The binder covers a patch on TusB, a sulfurtransferase complex subunit, made up of a helix face, the neighbouring C-terminal tail, and basic side chains from near the N-terminus.

The target sequence: MTGRVHVLSKAPDHPRHQRCLTMLGPGDTLVLTATALKRLAHREPLDGVQAGRILALTEAPENLTLPPGCTAITHAAFVEQVLTAHQPVFW

The starting design, a nanobody: QVQLQESGGGLVQPGGSLRLSCAASGDVDSIYLIGWYRQSPGKQRELVATISRDGNTYHVYSVKGRFTISRENAKNAWYLQMNSLKPEDTGVYYCHAYIDLSDESWGQGTQVTVSS

Backbone model:
């Protein structure tokens, strides 16, 4: 089965945040958006995240410290790369 | 369940304008992303524009500056304002919604014809 794009908008303290992370595998793409971006402020923000690609959906990447393994994308890039080719899951 | 119904299509001359509407019913609060797609005869359905729950918009290059996607304040209708229409804009226009988790919905389509 082809990996999926998981779009996570819930903050780290929301039950769906952790539930989403437990569903990820190496073929999946995780897109952090909205309050889920607070994950990047943790001491080890990607600890335990199994996705093969981790993206931060933001129009202001200068306001984030991106750890190794995480790339910022704009909304336009998200639509062009992710939604036109894949069936995303919205958490 | 979310149901979508398009309206506003028709016959228009090149350079003219149309406004498409998409009305949603059912569990509309579960909609994450609304898009307009179009299908010209003999071609695959293609994305035209999207609007997210938080109001971010995207328009494909071929319509940028001419088409504008927008949302009604009441959260159950979306619009595609189409200006400076060209014959190549002819096709069936579909409203689409990405819904909670993996669900999605399509409208039945509305015909837009740009011809003299």
């Amino acid at each position: 089965m082809t990996g999926r794009v998981h779009v996570l908008s819930k903050a780290p303290d929301h039950p769906r945040h952790q539930r989403c992370l437990t569903m990820l595998g190496p073929g999946d793409t995780l897109v952090l958006t909205a309050t889920a971006l607070k994950r990047l402020a943790h001491r080890e923000p990607l600890d335990g995240v199994q996705a093969g690609r981790i993206l931060a959906l933001t129009e202001a990447p200068e306001n984030l410290t991106l750890p190794p393994g995480c790339t910022a994308i704009t909304h336009a890039a998200f639509v062009e790369q992710v939604l036109t080719a894949h069936q995303p899951v919205f958490w | 369940q979310v149901q979508l119904q398009e309206s506003g299509g028709g016959l228009v001359q090149p350079g003219g304008s149309l406004r498409l509407s998409c009305a949603a019913s059912g569990d509309v609060d579960s909609i994450y992303l609304i898009g307009w797609y179009r299908q010209s005869p003999g071609k695959q359905r293609e994305l035209v524009a999207t609007i997210s729950r938080d109001g971010n918009t995207y328009h494909v290059y071929s319509v940028k500056g001419r088409f504008t996607i927008s949302r009604e304040n009441a959260k159950n209708a979306w619009y595609l304002q189409m200006n400076s229409l060209k014959p190549e804009d002819t096709g069936v226009y579909y409203c689409h919604a990405y819904i909670d988790l993996s669900d999605e919905s399509w409208g039945q389509g509305t015909q837009v014809t740009v011809s003299s």

Numbering runs sequentially along each chain, with no antibody scheme. Every structure and effect below is computed, and none has been confirmed by experiment. Each round mutates the binder of the incumbent, meaning the best design so far, and the residues it touches belong to the target.

## Round 1: Asn56Tyr, Thr57Asp, Asp100Tyr

In CDR2, Asn56 rests against the target's His75 and Thr57 only grazes it, while Asp100 in CDR3 forms a salt bridge with Arg16. Predicted binding is enhanced by the three mutations, and this design becomes the incumbent.

Tyr56 lies against Glu59 and His75, with a backbone hydrogen bond to the latter, and Asp57 stays peripheral. Tyr100 trades the salt bridge for packing against Arg16 and Trp91, both of which the binder's Tyr32 now also reaches. The binder's Arg53 comes near the target's like-charged Lys10. Added aromatic surface plausibly helps, though no single mutation can take the credit.

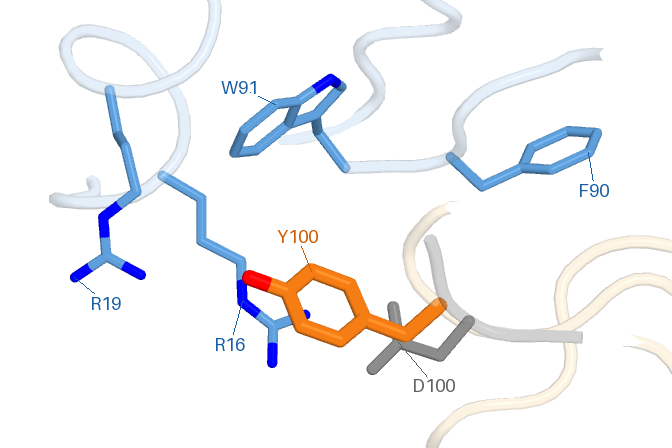
Asp100Tyr beside Arg16, Phe90 and Trp91, with the old side chain gray, the new one orange and target residues blue. Only one of the repeated predictions is pictured each time, with dashes for its possible hydrogen bonds; only those that persist from model to model count as bonds in the text.

## Round 2: Tyr100Met

Tyr100 sits against the target's Arg16 and Trp91. This mutation is flagged for a possible loss of predicted affinity.

Met100 touches Phe90 instead, and the binder's Tyr32 loses its hydrogen bonds to Lys10, Arg16 and the Trp91 backbone. The ring at 100 may help hold that network in place.

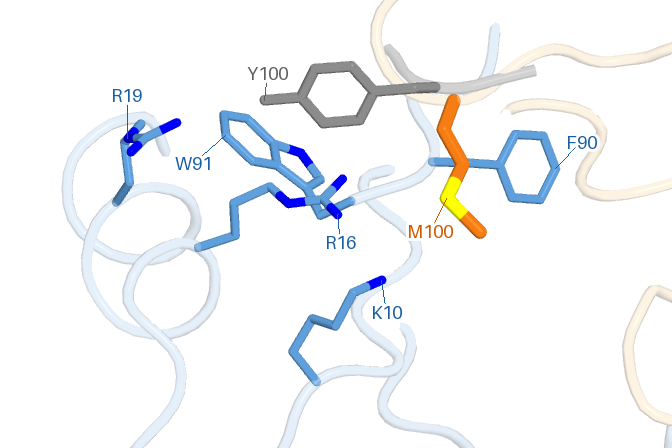
Tyr100Met with the target's Lys10, Arg16, Phe90 and Trp91.

## Round 3: Thr50Gly, Tyr56Phe, Tyr98Phe

Thr50 in CDR2 skims His75 and Val79, Tyr56 contacts Glu59 and His75, and Tyr98 in CDR3 covers Leu83, Pro88 and Phe90. The variant's modelled engagement with the target likely fades sharply.

Phe98 keeps all three partners, but Phe56 loses Glu59 and the backbone bond. Gly50 makes little contact, and Tyr32 lets go of Lys10. New contacts from the binder's Leu33 and Tyr37 to the helix suggest a shifted pose, but the cause cannot be assigned to one mutation.

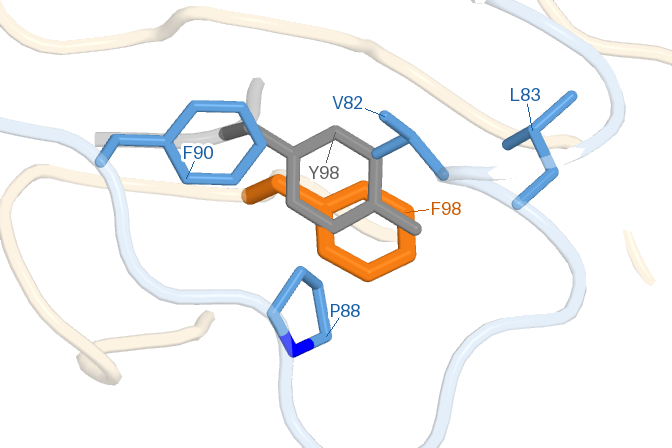
Tyr98Phe with the target's Val82, Leu83, Pro88 and Phe90.

## Round 4: Tyr98Trp

Tyr98 spans Leu83 on the target's helix and Pro88 and Phe90 on its tail. The model estimates that tryptophan diminishes binding.

Trp98 retains the tail contacts but loses Leu83. The bulkier ring probably fits less well where helix and tail meet.

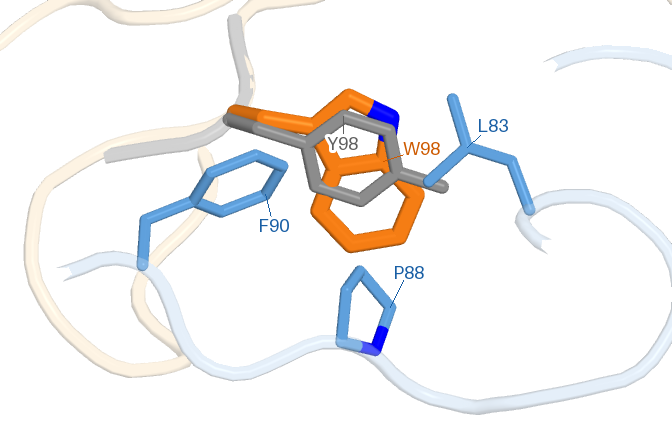
Tyr98Trp with the target's Leu83, Pro88 and Phe90.

## Round 5: Tyr100Ser

Serine replaces the ring that leans on Arg16 and Trp91. The prediction places this variant far below the incumbent.

Ser100 hardly reaches Arg16 or Phe90. The binder's Tyr32 also loses its bond to Arg16, and Leu101 slips off Val89. A hydroxyl alone apparently cannot replace tyrosine's broad, flat face.

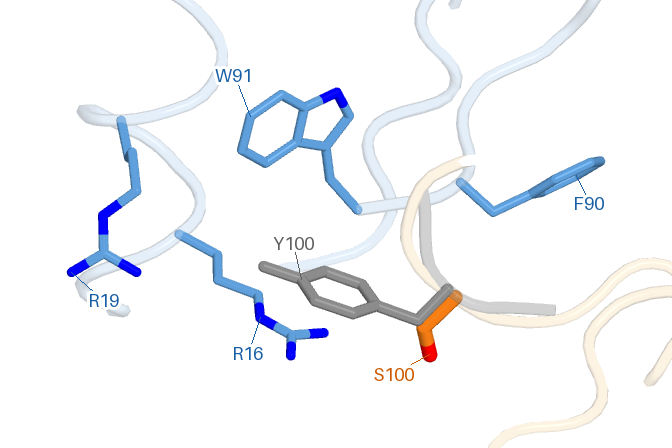
Tyr100Ser with the target's Arg16, Phe90 and Trp91.

## Round 6: Tyr32Gly, Tyr56His, Tyr100Trp

Tyr32 in CDR1 hydrogen-bonds to Lys10, Arg16 and the Trp91 backbone while lying against Phe90 and Trp91. Tyr56 meets Glu59 and His75, and Tyr100 meets Arg16 and Trp91. Predicted binding is greatly diminished by this combination.

His56 preserves the old contacts, and Trp100 exchanges Arg16 for Phe90. Gly32 has no lasting contact, which makes it the leading suspect, although it is not tested alone.

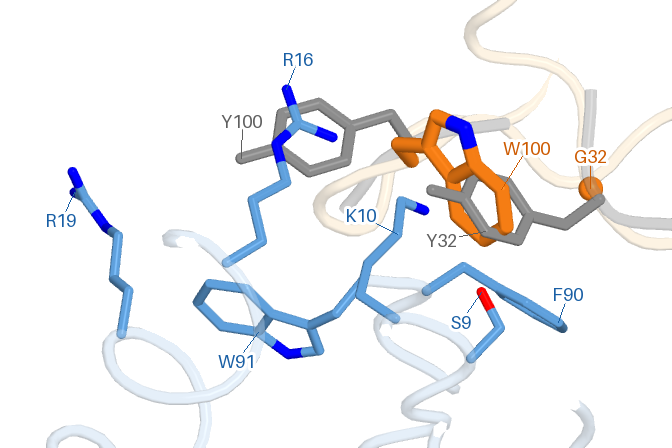
Tyr100Trp and Tyr32Gly with the target's Lys10, Arg16, Phe90 and Trp91.

## Round 7: Leu101Phe

Leu101 in CDR3 nestles against Val89 and Trp91 and shares a backbone hydrogen bond with Phe90. The prediction flags a possible affinity loss.

Phe101 keeps the backbone bond and Trp91 but swaps Val89 for Arg16, and Tyr32 loses all its hydrogen bonds to the target. The larger ring may disturb the arrangement around Arg16.

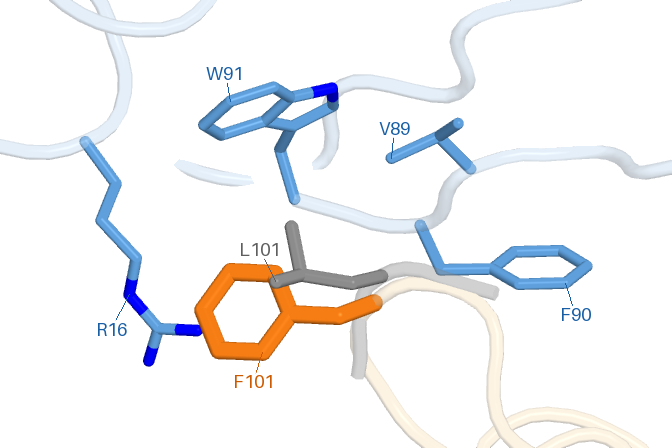
Leu101Phe with the target's Arg16, Val89, Phe90 and Trp91.

## Round 8: Tyr32His, Leu33His, Thr50Ile

Tyr32 links Lys10 and Arg16 to the target's tail. Its neighbour Leu33 only brushes His75 and Leu83, and Thr50 skims His75 and Val79. Engagement likely fades in the modelled variant.

His33 hydrogen-bonds to His75 and contacts Leu83 and Phe90, and Ile50 settles on Val79. However, His32 keeps only Phe90, and Tyr56 loses its backbone bond. The losses at 32 may outweigh the new contacts.

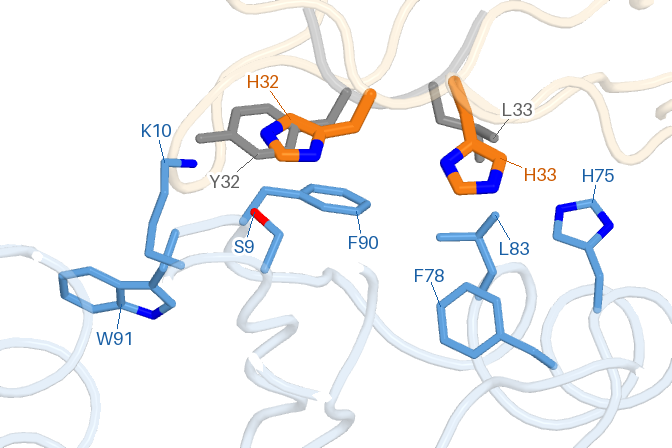
Tyr32His and Leu33His with the target's Lys10, His75, Leu83, Phe90 and Trp91.

## Round 9: Tyr58Phe, Ile99Arg, Ser102Gly

Tyr58 in CDR2 lies along Ala76, Val79 and Glu80, hydrogen-bonding to Glu80. In CDR3, Ile99 grazes Phe90, and Ser102 sits loosely by Arg4, Pro88 and Val89. By the model's estimate, these mutations reduce binding.

Phe58 keeps the packing but has no hydroxyl for Glu80. Arg99 stays marginal, Gly102 loses touch, and Tyr32's hydrogen bonds disappear. Either set of lost bonds could contribute.

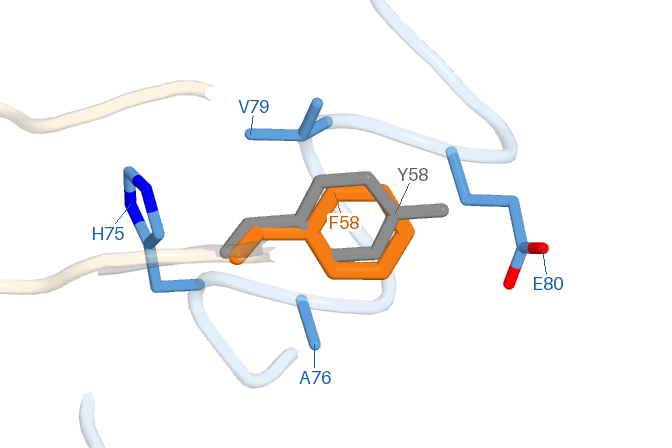
Tyr58Phe with the target's Ala76, Val79 and Glu80.

## Round 10: Tyr58Leu

Here only the tyrosine lying across Ala76, Val79 and Glu80 changes. The computed comparison puts the variant far below the incumbent.

Leu58 holds just Val79, and new contacts from the binder's Thr50, Tyr98 and Ser102 do not compensate. Tyrosine probably suits this helix face because it covers the nonpolar part and also bonds to the glutamate.

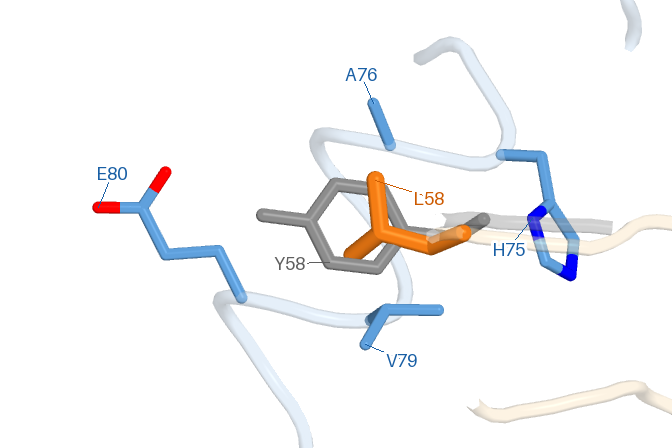
Tyr58Leu with the target's Ala76, Val79 and Glu80.

## Round 11: Tyr98His, Tyr100Gly, Leu101Asp

These CDR3 residues together cover Leu83, Arg16 and the tail from Pro88 to Trp91. Predicted binding is severely weakened by replacing them.

The model cannot place this variant reliably, so there are no new contacts to read. Stripping so much nonpolar surface from one loop is a plausible cause.

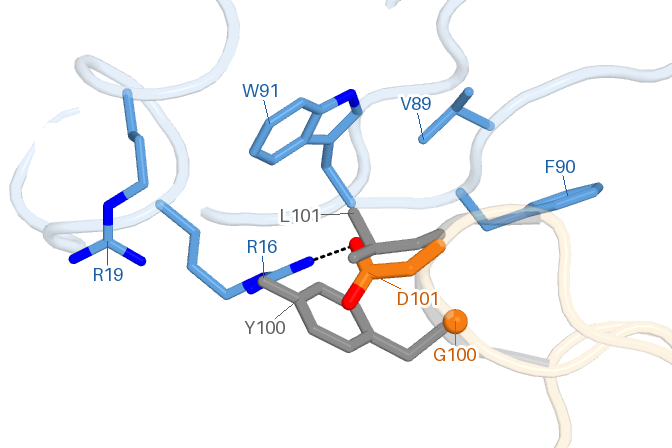
Leu101Asp and Tyr100Gly with the target's Arg16, Val89, Phe90 and Trp91.

## Round 12: Leu33Met, Ser52Asn, Tyr100Leu

Leu33 lightly touches His75 and Leu83, Ser52 in CDR2 grazes His75, and Tyr100 rests on Arg16 and Trp91. The flag here is for a large possible drop in predicted affinity.

Met33 remains loose, while Asn52 moves against His75. Leu100 shifts to Phe90 and Tyr32's hydrogen bonds vanish, just as with methionine in round 2. That points toward position 100 without clearing the other two.

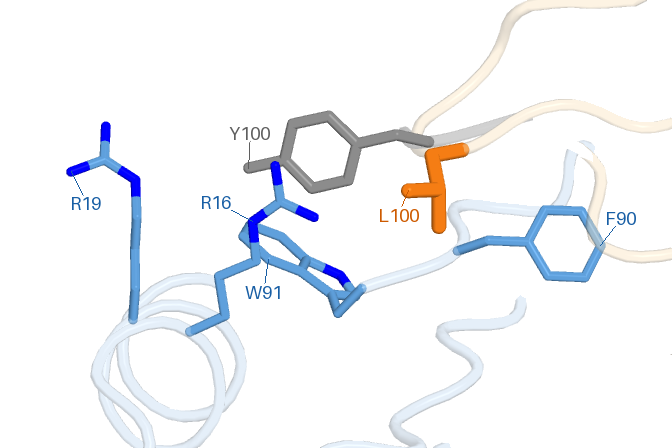
Tyr100Leu with the target's Arg16, Phe90 and Trp91.

## Round 13: Ser52Thr, Tyr58Thr, Tyr98Arg

Ser52 is at the edge of His75, Tyr58 covers Ala76, Val79 and Glu80, and Tyr98 covers Leu83, Pro88 and Phe90. The variant's predicted engagement likely weakens.

Thr52 stays marginal, Thr58 loses Glu80, and Tyr56 loses its backbone bond. Arg98 gives up Pro88 but reaches Leu83 and Phe90 and bonds to the Leu83 backbone, so a long side chain may partly substitute for the ring. The contacts do not explain why this trio costs less than Tyr58Leu alone.

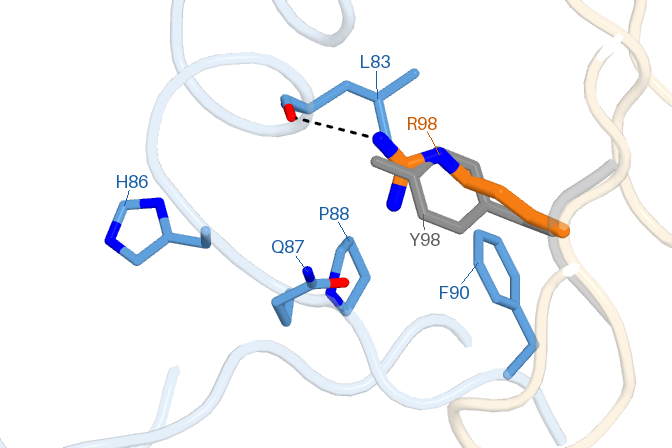
Tyr98Arg with the target's Leu83, Pro88 and Phe90.

## Round 14: Tyr98Thr

A short, branched residue replaces the ring over Leu83, Pro88 and Phe90. The model estimates that this cuts binding heavily.

No dependable pose emerges. Threonine is presumably too short to bridge the helix and tail.

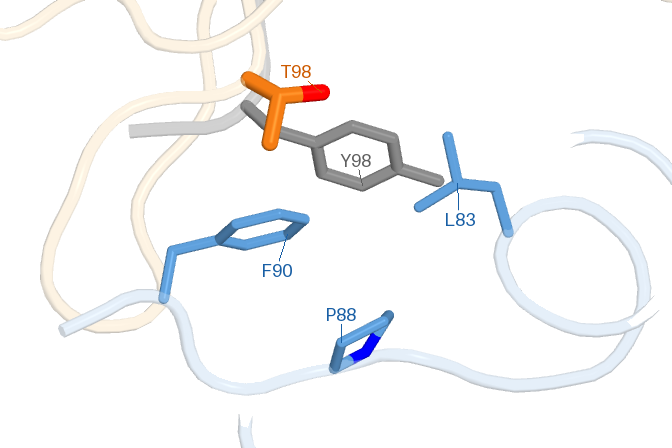
Tyr98Thr with the target's Leu83, Pro88 and Phe90.

## Round 15: Tyr98Asp

The same tyrosine, with its three nonpolar partners, becomes an acid. The prediction ranks this variant far beneath the incumbent.

Again the placement is uncertain. Aspartate probably lacks the reach, and its charge would be costly to bury on this hydrophobic patch.

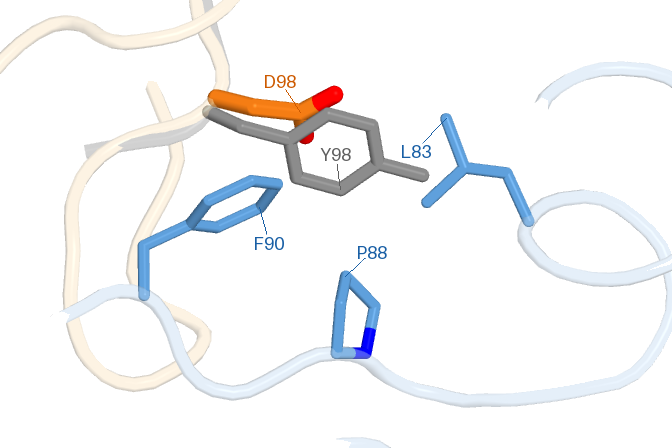
Tyr98Asp overlaid on the incumbent's pose, with the target's Leu83, Pro88 and Phe90.

## Round 16: Tyr32Lys, Asp57Arg, Leu101Ser

Tyr32 bonds to Lys10, Arg16 and the tail, Asp57 brushes His75, and Leu101 lies along Val89 to Trp91. Predicted binding is much reduced by these mutations.

The model settles on no clear arrangement. Lysine would bring positive charge toward Lys10 and Arg16, and serine would remove nonpolar packing, but their effects cannot be separated.

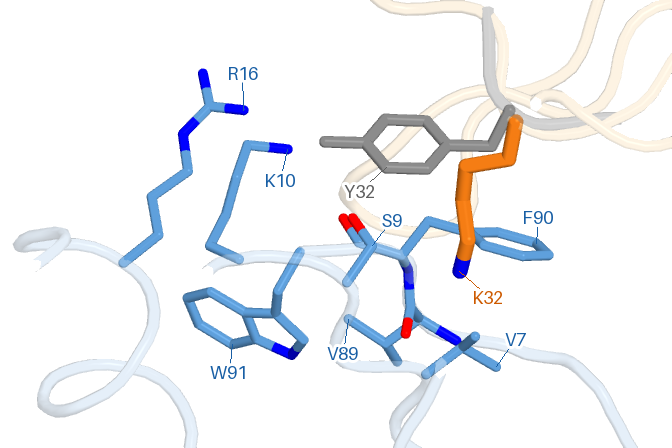
Tyr32Lys overlaid on the incumbent's pose, with the target's Lys10, Arg16, Phe90 and Trp91.

## Round 17: Leu33Tyr

Leu33 in CDR1 makes only glancing contact with His75 and Leu83. This mutation is flagged for a possible gain in predicted affinity, and the variant becomes the incumbent.

Tyr33 hydrogen-bonds to His75 and packs against His75, Phe78, Leu83 and Phe90. The binder's Thr50 closes onto Val79, although Tyr56 gives up its backbone bond. The ring seems to fill space that leucine leaves open. Histidine makes some of the same contacts in round 8, where the accompanying mutations may mask a benefit.

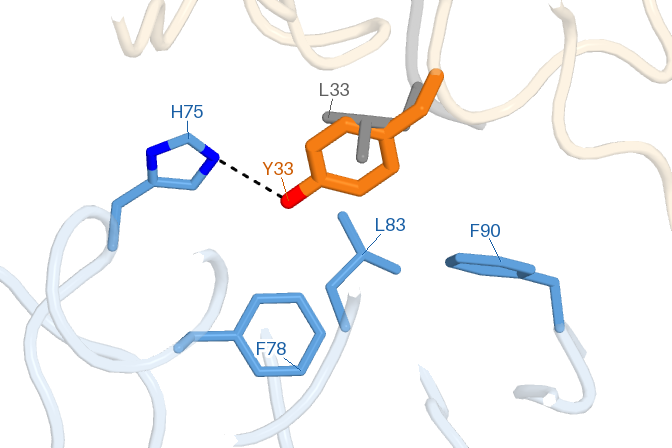
Leu33Tyr with the target's His75, Phe78, Leu83 and Phe90.

## Round 18: Tyr32Asp

In the new incumbent, Tyr32 still bonds to Lys10, Arg16 and the Trp91 backbone and lies against Phe90 and Trp91. Modelled engagement likely falls steeply with aspartate.

Asp32 touches only Phe90 and forms no salt bridge with either basic residue. The binder's Thr50 also loses Val79, and Tyr98 loses Pro88. Complementary charge appears to be of little use without tyrosine's reach.

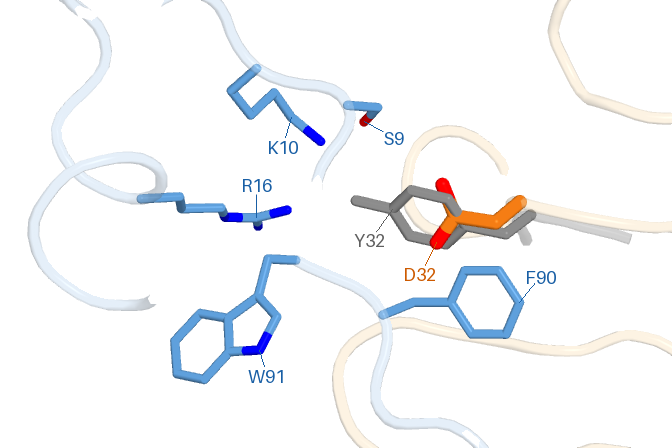
Tyr32Asp with the target's Lys10, Arg16, Phe90 and Trp91.

## Round 19: Tyr32Asp, Ile99Tyr, Leu101Val

Tyr32 ties Lys10 and Arg16 to the tail, Ile99 grazes Phe90, and Leu101 contacts Val89, Phe90 and Trp91. The model estimates a large reduction in binding.

The pose is too uncertain to interpret. Tyr32Asp is already costly alone, and the other two mutations do not rescue it.

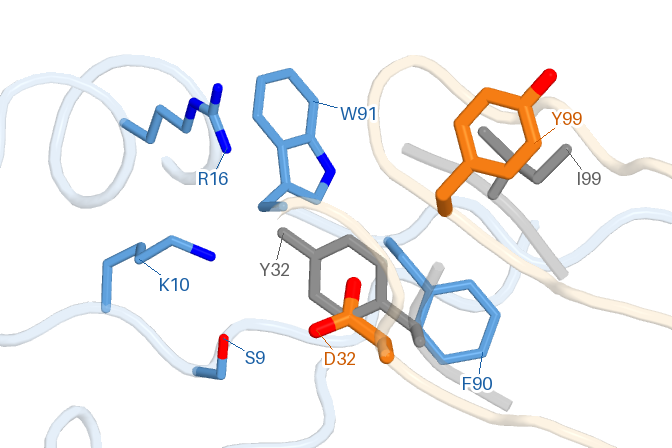
Tyr32Asp and Ile99Tyr with the target's Lys10, Arg16, Phe90 and Trp91.

## The best design and what TusB wants

The best design comes from round 17 and carries Leu33Tyr, Asn56Tyr, Thr57Asp and Asp100Tyr. It is predicted to bind far better than the start, with a confidently modelled interface.

Its sequence: QVQLQESGGGLVQPGGSLRLSCAASGDVDSIYYIGWYRQSPGKQRELVATISRDGYDYHVYSVKGRFTISRENAKNAWYLQMNSLKPEDTGVYYCHAYIYLSDESWGQGTQVTVSS

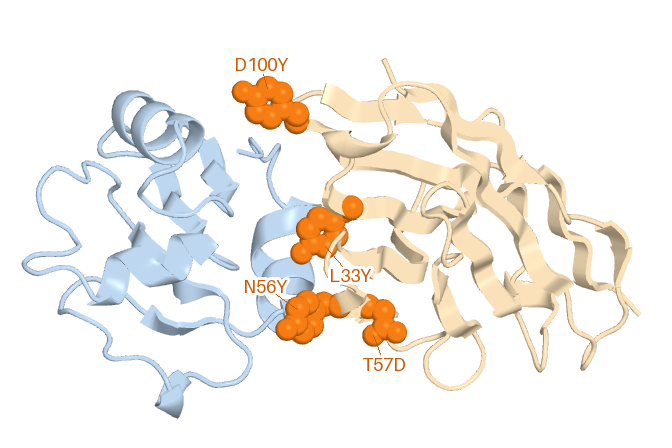
The final complex, with the target pale blue, the binder pale orange and side chains that differ from the start as orange spheres.

Around the target's tail and basic residues, the predictions favor three binder side chains working together. Tyr32 supplies a ring for Phe90 and Trp91 and hydrogen bonds to Lys10 and Arg16. Tyr100 lies against Arg16 and Trp91, and Leu101 fits against Val89 and Trp91 while pairing with the Phe90 backbone.

Between tail and helix, they favor Tyr98 over Leu83, Pro88 and Phe90, and Tyr33 reaching His75 and Phe78. On the helix itself, Tyr58 offers both packing and a bond to Glu80. Tyr56 adds contact with Glu59 and His75, though its individual value, like that of Asp57, is untested.

The predictions argue against short side chains at 32, 98 and 100, against methionine at 100 or leucine at 58, and against extra bulk at 98 or 101. Acids placed to match the target's basic residues are no substitute for tyrosine in these models. The favored move is to fill loosely contacted space with a ring that can also hydrogen-bond, while keeping the Tyr32 network intact.